# Substitutions in a nanobody against a RelE/ParE family toxin

The target is a RelE/ParE family toxin from a type II toxin-antitoxin system of Eggerthellaceae.

Target sequence: MLAPLYRPRAAYDLESIVIYLGEVQKVPKSARKVYDSIVEAIDHLCKTPELGRPFADERLSHQGYRSWLVSPYRIFYSFNSENLIVWRIIHTRQDIDDFAFIDIDD

The binder is a nanobody of 118 residues, which starts as: EVQLVESGGGLVQPGGSLRLSCAASGFELDLFSMSWVRQAPGKGLEWIGRIWFVGQTDYNPSLKSLVTISRDNSKNTLYLQMNSLRAEDTATYYCARVHLRRNRYDYWGQGTTVTVSS

Here is the predicted structure of the unmutated complex.
């Protein structure tokens, strides 16, 4: 069973979701529900990391980058023998440059 | 609306142990990362440790063997257990809510004072 490792940007992503829903939109029950769903999904991926969809781009899939949908959010991750590495947690309606987050080595 | 209230400070003998509490209101404690920080008289702030929103902890290496951070989500309360206390542990102890993206604390408690004297 892998241990989750949240990269800084992924931790910021999740915090931003929680603050937006709970404090800006004033829907704290939704903030809790979304938070719990995302953390549970990451824990599931820690047990079976191959469940997520590999990228169609061969360079990204060769490096082991995968994604997992927790509607309306998508978890972007990779893994090694010890850790499930969470790179981003992004709303599916956001336009994102996949190369931007993959090219950033923390 | 958001409030953090520390308690459990007081006078303790060297070698003793103490558990501090931080009661949170206005937000759900386990959705956020939290830190304990202390300030000895006439000194700057010293970071003690952090509990992440997912429950993992990390500590100031110089204090790691002496302190434990925990929380009780049903009581919305954060704890700091301190052991083997010494005179240099005399300080005001604060809990604070971490804003990870801004790399700062967005809410602080009023503090609780611990005095370790022989």
């Amino acid at each position: 069973m892998l241990a989750p490792l949240y990269r800084p940007r992924a931790a910021y992503d999740l915090e931003s979701i929680v603050i937006y829903l709970g404090e800006v939109q004033k829907v704290p029950k939704s903030a809790r529900k979304v938070y719990d769903s995302i953390v549970e999904a990451i824990d599931h991926l820690c047990k079976t990391p191959e469940l997520g969809r590999p990228f169609a781009d061969e360079r990204l899939s060769h490096q082991g980058y995968r994604s997992w949908l927790v509607s309306p959010y998508r978890i972007f991750y990779s893994f090694n023998s010890e850790n499930l590495i969470v790179w981003r947690i992004i709303h599916t309606r956001q336009d994102i440059d996949d190369f931007a987050f993959i090219d950033i080595d923390d | 609306e958001v409030q953090l209230v520390e308690s459990g400070g007081g006078l303790v003998q060297p070698g003793g142990s103490l558990r501090l509490s931080c009661a949170a209101s206005g937000f759900e404690l386990d959705l956020f990362s939290m830190s304990w920080v202390r300030q000895a008289p006439g000194k700057g702030l010293e970071w003690i440790g952090r509990i992440w929103f997912v429950g993992q902890t990390d500590y100031n290496p110089s204090l790691k063997s002496l302190v434990t951070i925990s929380r009780d989500n049903s009581k919305n309360t954060l704890y700091l257990q301190m052991n083997s206390l010494r005179a240099e542990d005399t300080a005001t102890y604060y809990c604070a809510r971490v804003h990870l993206r801004r790399n700062r604390y967005d809410y602080w408690g009023q503090g609780t004072t611990v005095t370790v004297s022989s």

Numbering is sequential along each chain and follows no antibody scheme. The site on the target is mostly helical. It offers nonpolar surface at P8, A11, L14, V18, I19, P28 and A31, aromatic rings at Y12 and Y35, and charges at E15, E23 and R32, with Y6 on a neighbouring strand.

All structures and effects on binding here are a model's presumably reasonable guesses, not measurements. Each round starts from the best design so far.

## Round 1: F53E

Would F53E compromise the binder's hold on the target? Yes, the predicted hold weakens. In CDR2, F53 rests against the target's Y6, A11, L14 and Y35, and its backbone hydrogen-bonds to Y35. The variant cannot be placed reliably, but burying a charge in this largely nonpolar patch is presumably costly. F53 stays.

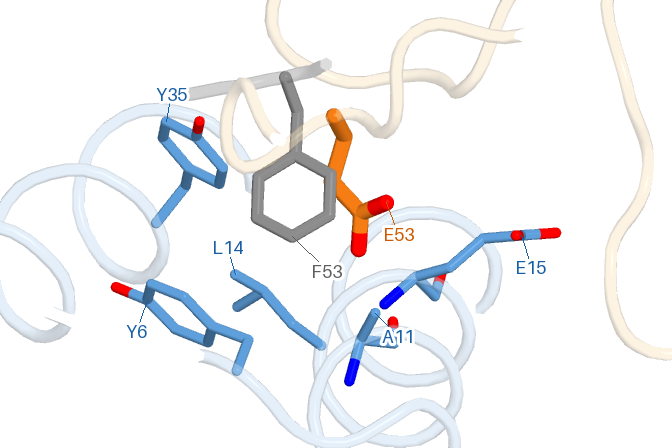
F53E beside target Y6, A11, L14, E15 and Y35, with the old side chain gray, the new one orange and target residues blue. Here and below, any dashes link polar atoms that lie close in one sampled model; the discussion ignores those that don't recur across predictions.

## Round 2: R97I

If we swap in R97I, does the binder hold on any differently? Yes, it is predicted to lose some grip. R97, in CDR3, forms a salt bridge with the target's E23. No dependable complex emerges with isoleucine, whose lack of charge is the likely problem. We keep arginine.

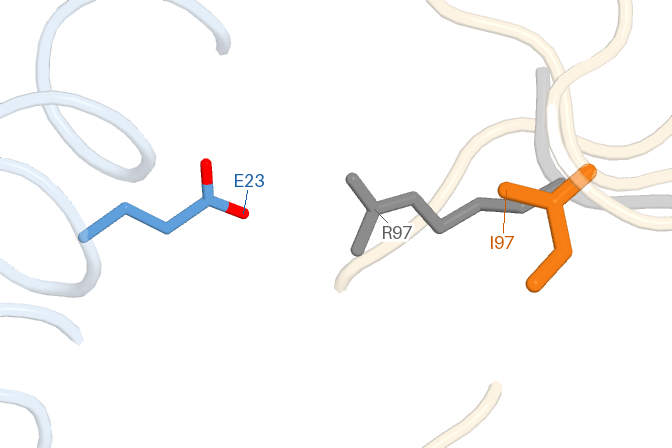
R97I beside target E23.

## Round 3: L100N

Is it true that L100N binds more poorly than the best design so far? Yes, according to the prediction. L100, in CDR3, lies against the target's A11, Y12 and E15, with a backbone hydrogen bond to E15. The variant's contacts are uncertain, but polar asparagine probably covers this helix face less well. Leucine remains.

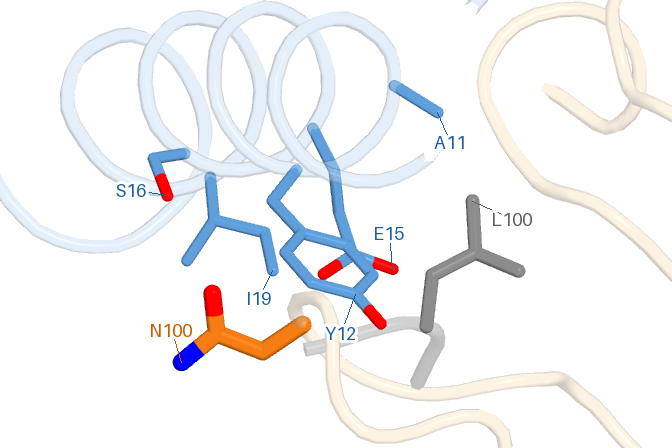
L100N laid onto the earlier design's pose, with target A11, Y12, E15, S16 and I19.

## Round 4: D30G

A quick check on D30G: gain, loss or wash? A large predicted loss. D30, in CDR1, makes a salt bridge to the target's R32 and a backbone hydrogen bond to its Y35. Glycine removes the charge and may also loosen the loop, though there is no trustworthy structure to confirm this. D30 stays.

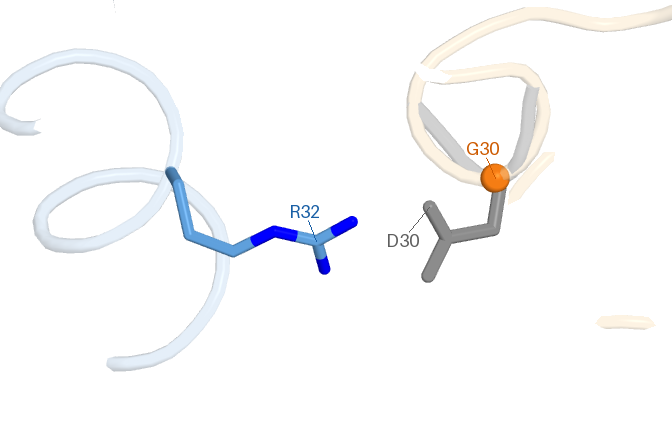
D30G laid onto the earlier design's pose, with target R32.

## Round 5: L31W

Would we regret ordering L31W? Probably, since modelled binding gets worse. L31, in CDR1, nestles among the target's V18, R32 and Y35. Tryptophan is also hydrophobic but may be too bulky for that space, and its placement is unresolved. We retain leucine.

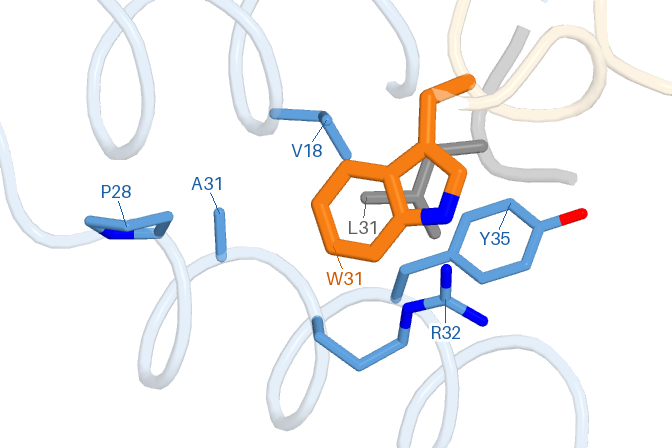
L31W among target V18, P28, A31, R32 and Y35.

## Round 6: L100D

Would L100D loosen the binder's hold? Yes, that is the prediction, so it is dropped. The model settles on no clear arrangement. Aspartate would put a negative charge where leucine meets the target's A11, Y12 and E15, plausibly sacrificing nonpolar contact and repelling E15.

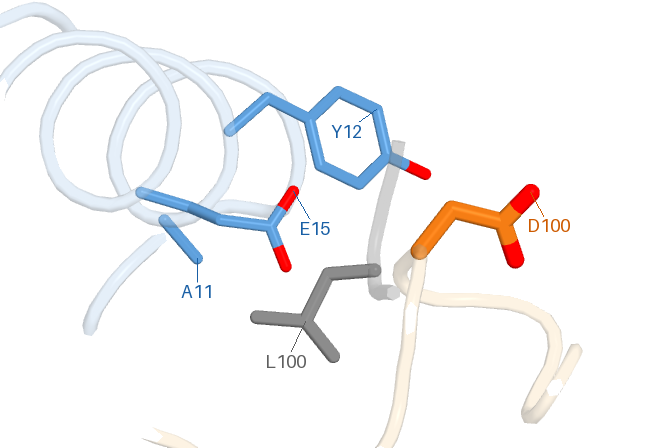
L100D laid onto the earlier design's pose, with target A11, Y12 and E15.

## Round 7: R101A

Does swapping in R101A change the grip? Yes, the computed grip weakens. R101, in CDR3, leans on the target's Y12 and makes a backbone hydrogen bond to its E15. How the variant sits is unclear, but alanine is probably too short to cover the tyrosine ring. Arginine stays.

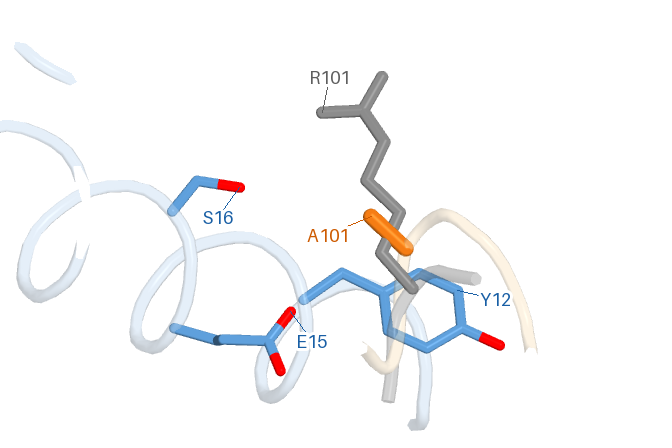
R101A near target Y12, E15 and S16.

## Round 8: L100I

Suppose a colleague expects L100I to bind more poorly: does the prediction agree? It does, and L100 stays. Isoleucine matches leucine in size and is just as greasy, but branches nearer the backbone. With no reliable complex to inspect, we can only infer that shape matters against the target's A11, Y12 and E15.

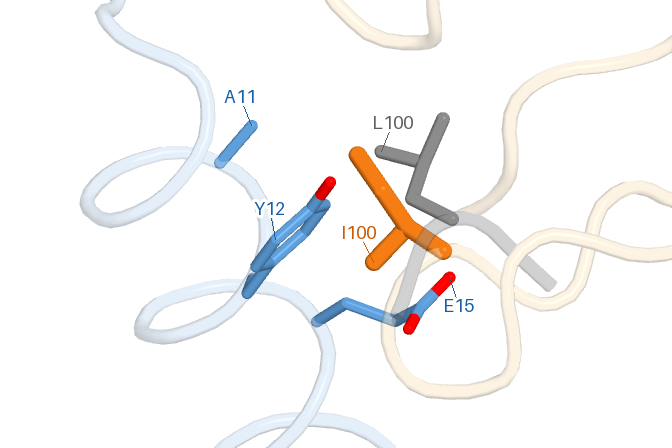
L100I laid onto the earlier design's pose, with target A11, Y12 and E15.

## Round 9: E28T

Is E28T a gain, a loss or a wash? A large loss in predicted binding. E28, in CDR1, forms a salt bridge with the target's R32. The variant's position is uncertain; short, neutral threonine may give up that contact and offer nothing in exchange. It is not carried forward.

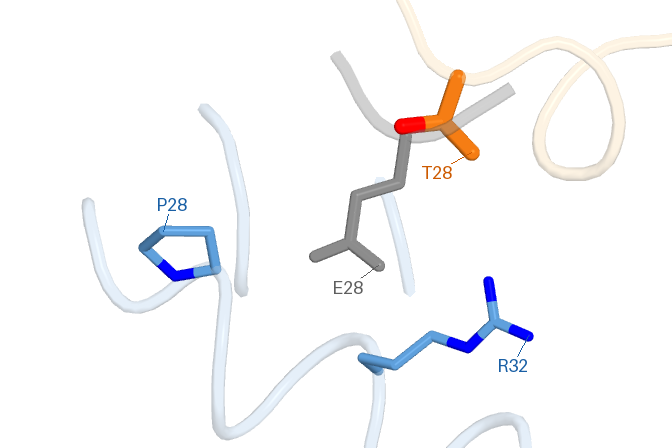
E28T near target P28 and R32.

## Round 10: R101N

Is R101N an order we would regret? Probably, as binding is expected to weaken. Again the complex is poorly defined. Asparagine is polar but, like alanine, lacks arginine's reach, which suggests that a long side chain against the target's Y12 is what counts. We keep R101.

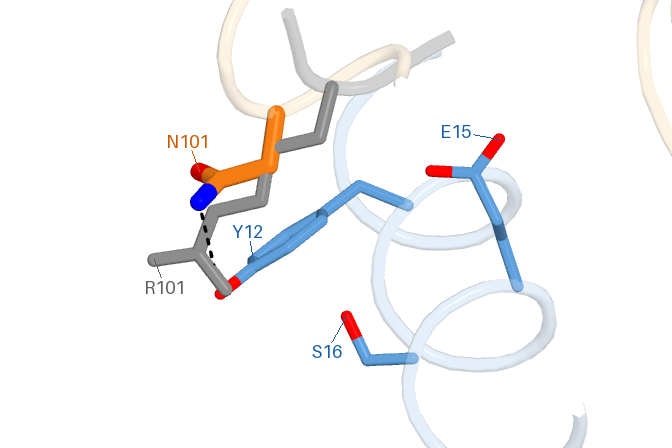
R101N near target Y12, E15 and S16.

## Round 11: F53L

Would F53L compromise the hold? Unlikely; the predicted hold tightens, and this becomes the best design so far. Leucine keeps phenylalanine's contacts with the target's L14 and Y35, including the backbone hydrogen bond, and trades Y6 and A11 for E15.

Nearby, binder W52 now meets target A11, while binder Q56 rests on target Y6 and hydrogen-bonds to its backbone. Binder F32 loses touch with target V18 and I19. A smaller side chain that, unlike glutamate, remains hydrophobic may let the rest of CDR2 settle closer.

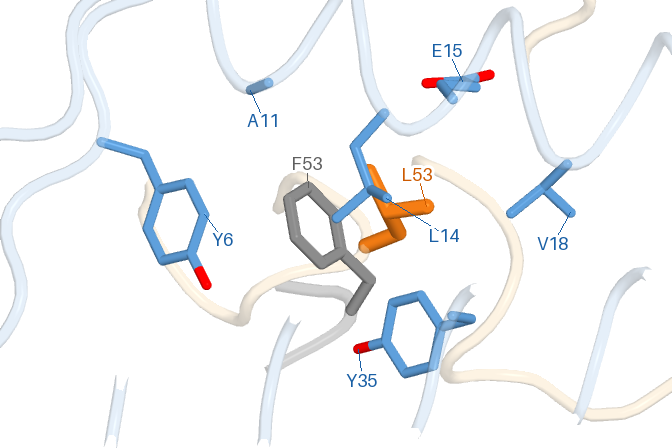
F53L among target Y6, A11, L14, E15, V18 and Y35.

## Round 12: H99R

If we add H99R, does the binder hold on any differently? Yes, it is predicted to hold far better. In CDR3, H99 began with a hydrogen bond to the target's E15, but in the F53L design it lies against I19. Arginine keeps the I19 contact and adds a salt bridge to the target's E23. Its long stem and charged tip seem well suited to a nonpolar residue with an acid one helical turn away. We carry F53L+H99R forward.

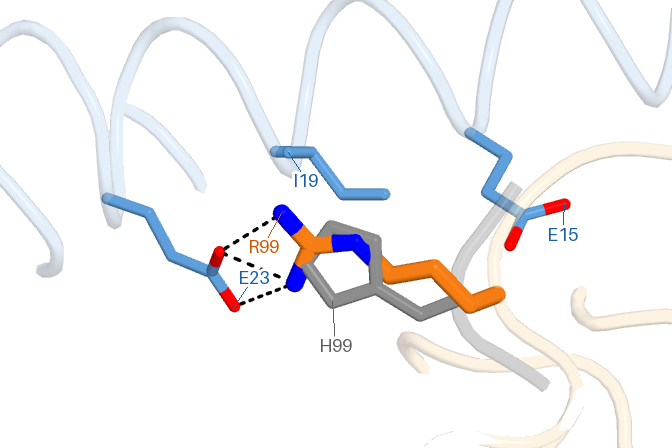
H99R near target E15, I19 and E23.

## Round 13: V98K

Is it true that V98K binds more poorly than the best design so far? Yes, in the model. V98, in CDR3, only grazes the target's E15, whereas lysine forms a salt bridge with it, and binder W52 gains contact with target Y12.

However, W52 leaves target Y6 and P8, binder D30 loses its backbone hydrogen bond to target Y35, and binder D106 comes close to the like-charged target E23. These costs apparently outweigh the new salt bridge. Valine stays.

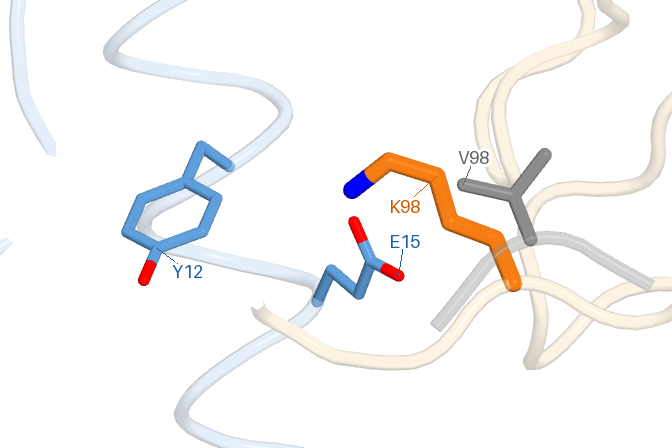
V98K near target Y12 and E15.

## Round 14: L31K

What about L31K: gain, loss or wash? A large computed loss. Binder L31 now sits against the target's R32 and Y35, and the lysine variant finds no convincing fit. It would probably lose hydrophobic contact while bringing a positive charge up to R32. We retain leucine.

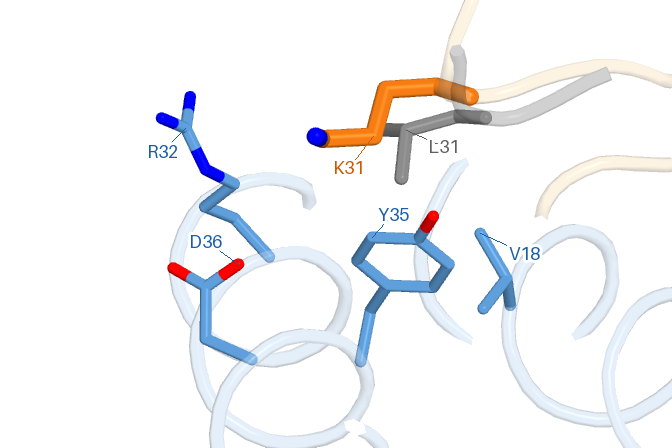
L31K among target V18, R32, Y35 and D36.

## Round 15: E28F

Would we regret ordering E28F? No, predicted binding improves, and we keep it. The salt bridge to the target's R32 gives way to a ring lying against that arginine. Binder L31 gains contact with target A31 and binder F32 with target E23, while binder W52 loses target Y6.

Recall that threonine fares badly here. Position 28 seems to need a side chain that engages R32, whether by opposite charge or by a broad aromatic face.

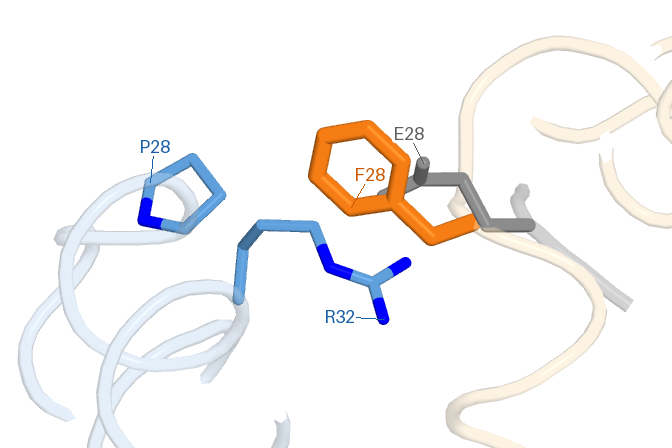
E28F near target P28 and R32.

## Round 16: L100H

Would L100H compromise the hold? Yes, the predicted hold is far weaker, so leucine stays. L100 touches the target's A11 and Y12 and makes a backbone hydrogen bond to its E15. Histidine instead lies against the target's I19, which binder R99 no longer touches, and binder L31 loses target A31. The polar ring seems to fit leucine's place poorly and shift the interface.

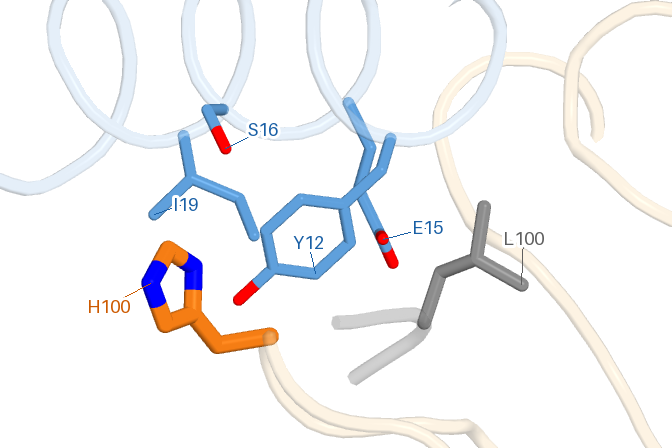
L100H with the old binder laid onto the new pose, near target Y12, E15, S16 and I19.

## E28F+F53L+H99R

The best design overall carries E28F+F53L+H99R. It is predicted to bind far better than the start, and its interface is modelled with confidence.

Final sequence: EVQLVESGGGLVQPGGSLRLSCAASGFFLDLFSMSWVRQAPGKGLEWIGRIWLVGQTDYNPSLKSLVTISRDNSKNTLYLQMNSLRAEDTATYYCARVRLRRNRYDYWGQGTTVTVSS

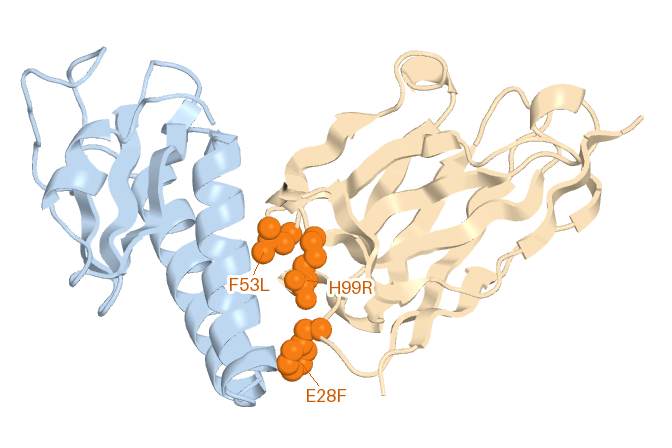
The whole final complex, with the target pale blue, the binder pale orange and the side chains of E28F+F53L+H99R as orange spheres.

So what does this target want from a binder? In CDR1, the predictions favor surrounding the target's R32 with an aromatic ring at 28, aspartate at 30 and leucine at 31. In CDR2, they favor leucine at 53 against target A11, L14, E15 and Y35. Alongside it, binder W52 covers target P8 and A11, and binder V54 and Q56 meet target Y6, though these positions are untested.

In CDR3, they favor leucine at 100 against target A11 and Y12, and arginines at 97, 99 and 101, which meet target E23, I19 and Y12 respectively. The salt bridge from R99 to E23 is absent from the final model, so it may not explain that gain.

The predictions argue against glutamate at binder position 53, lysine or tryptophan at 31, and lysine at 98 despite its salt bridge. They also disfavor the shorter side chains tried at 28, 30, 97 and 101, and every replacement tried for L100, even isoleucine.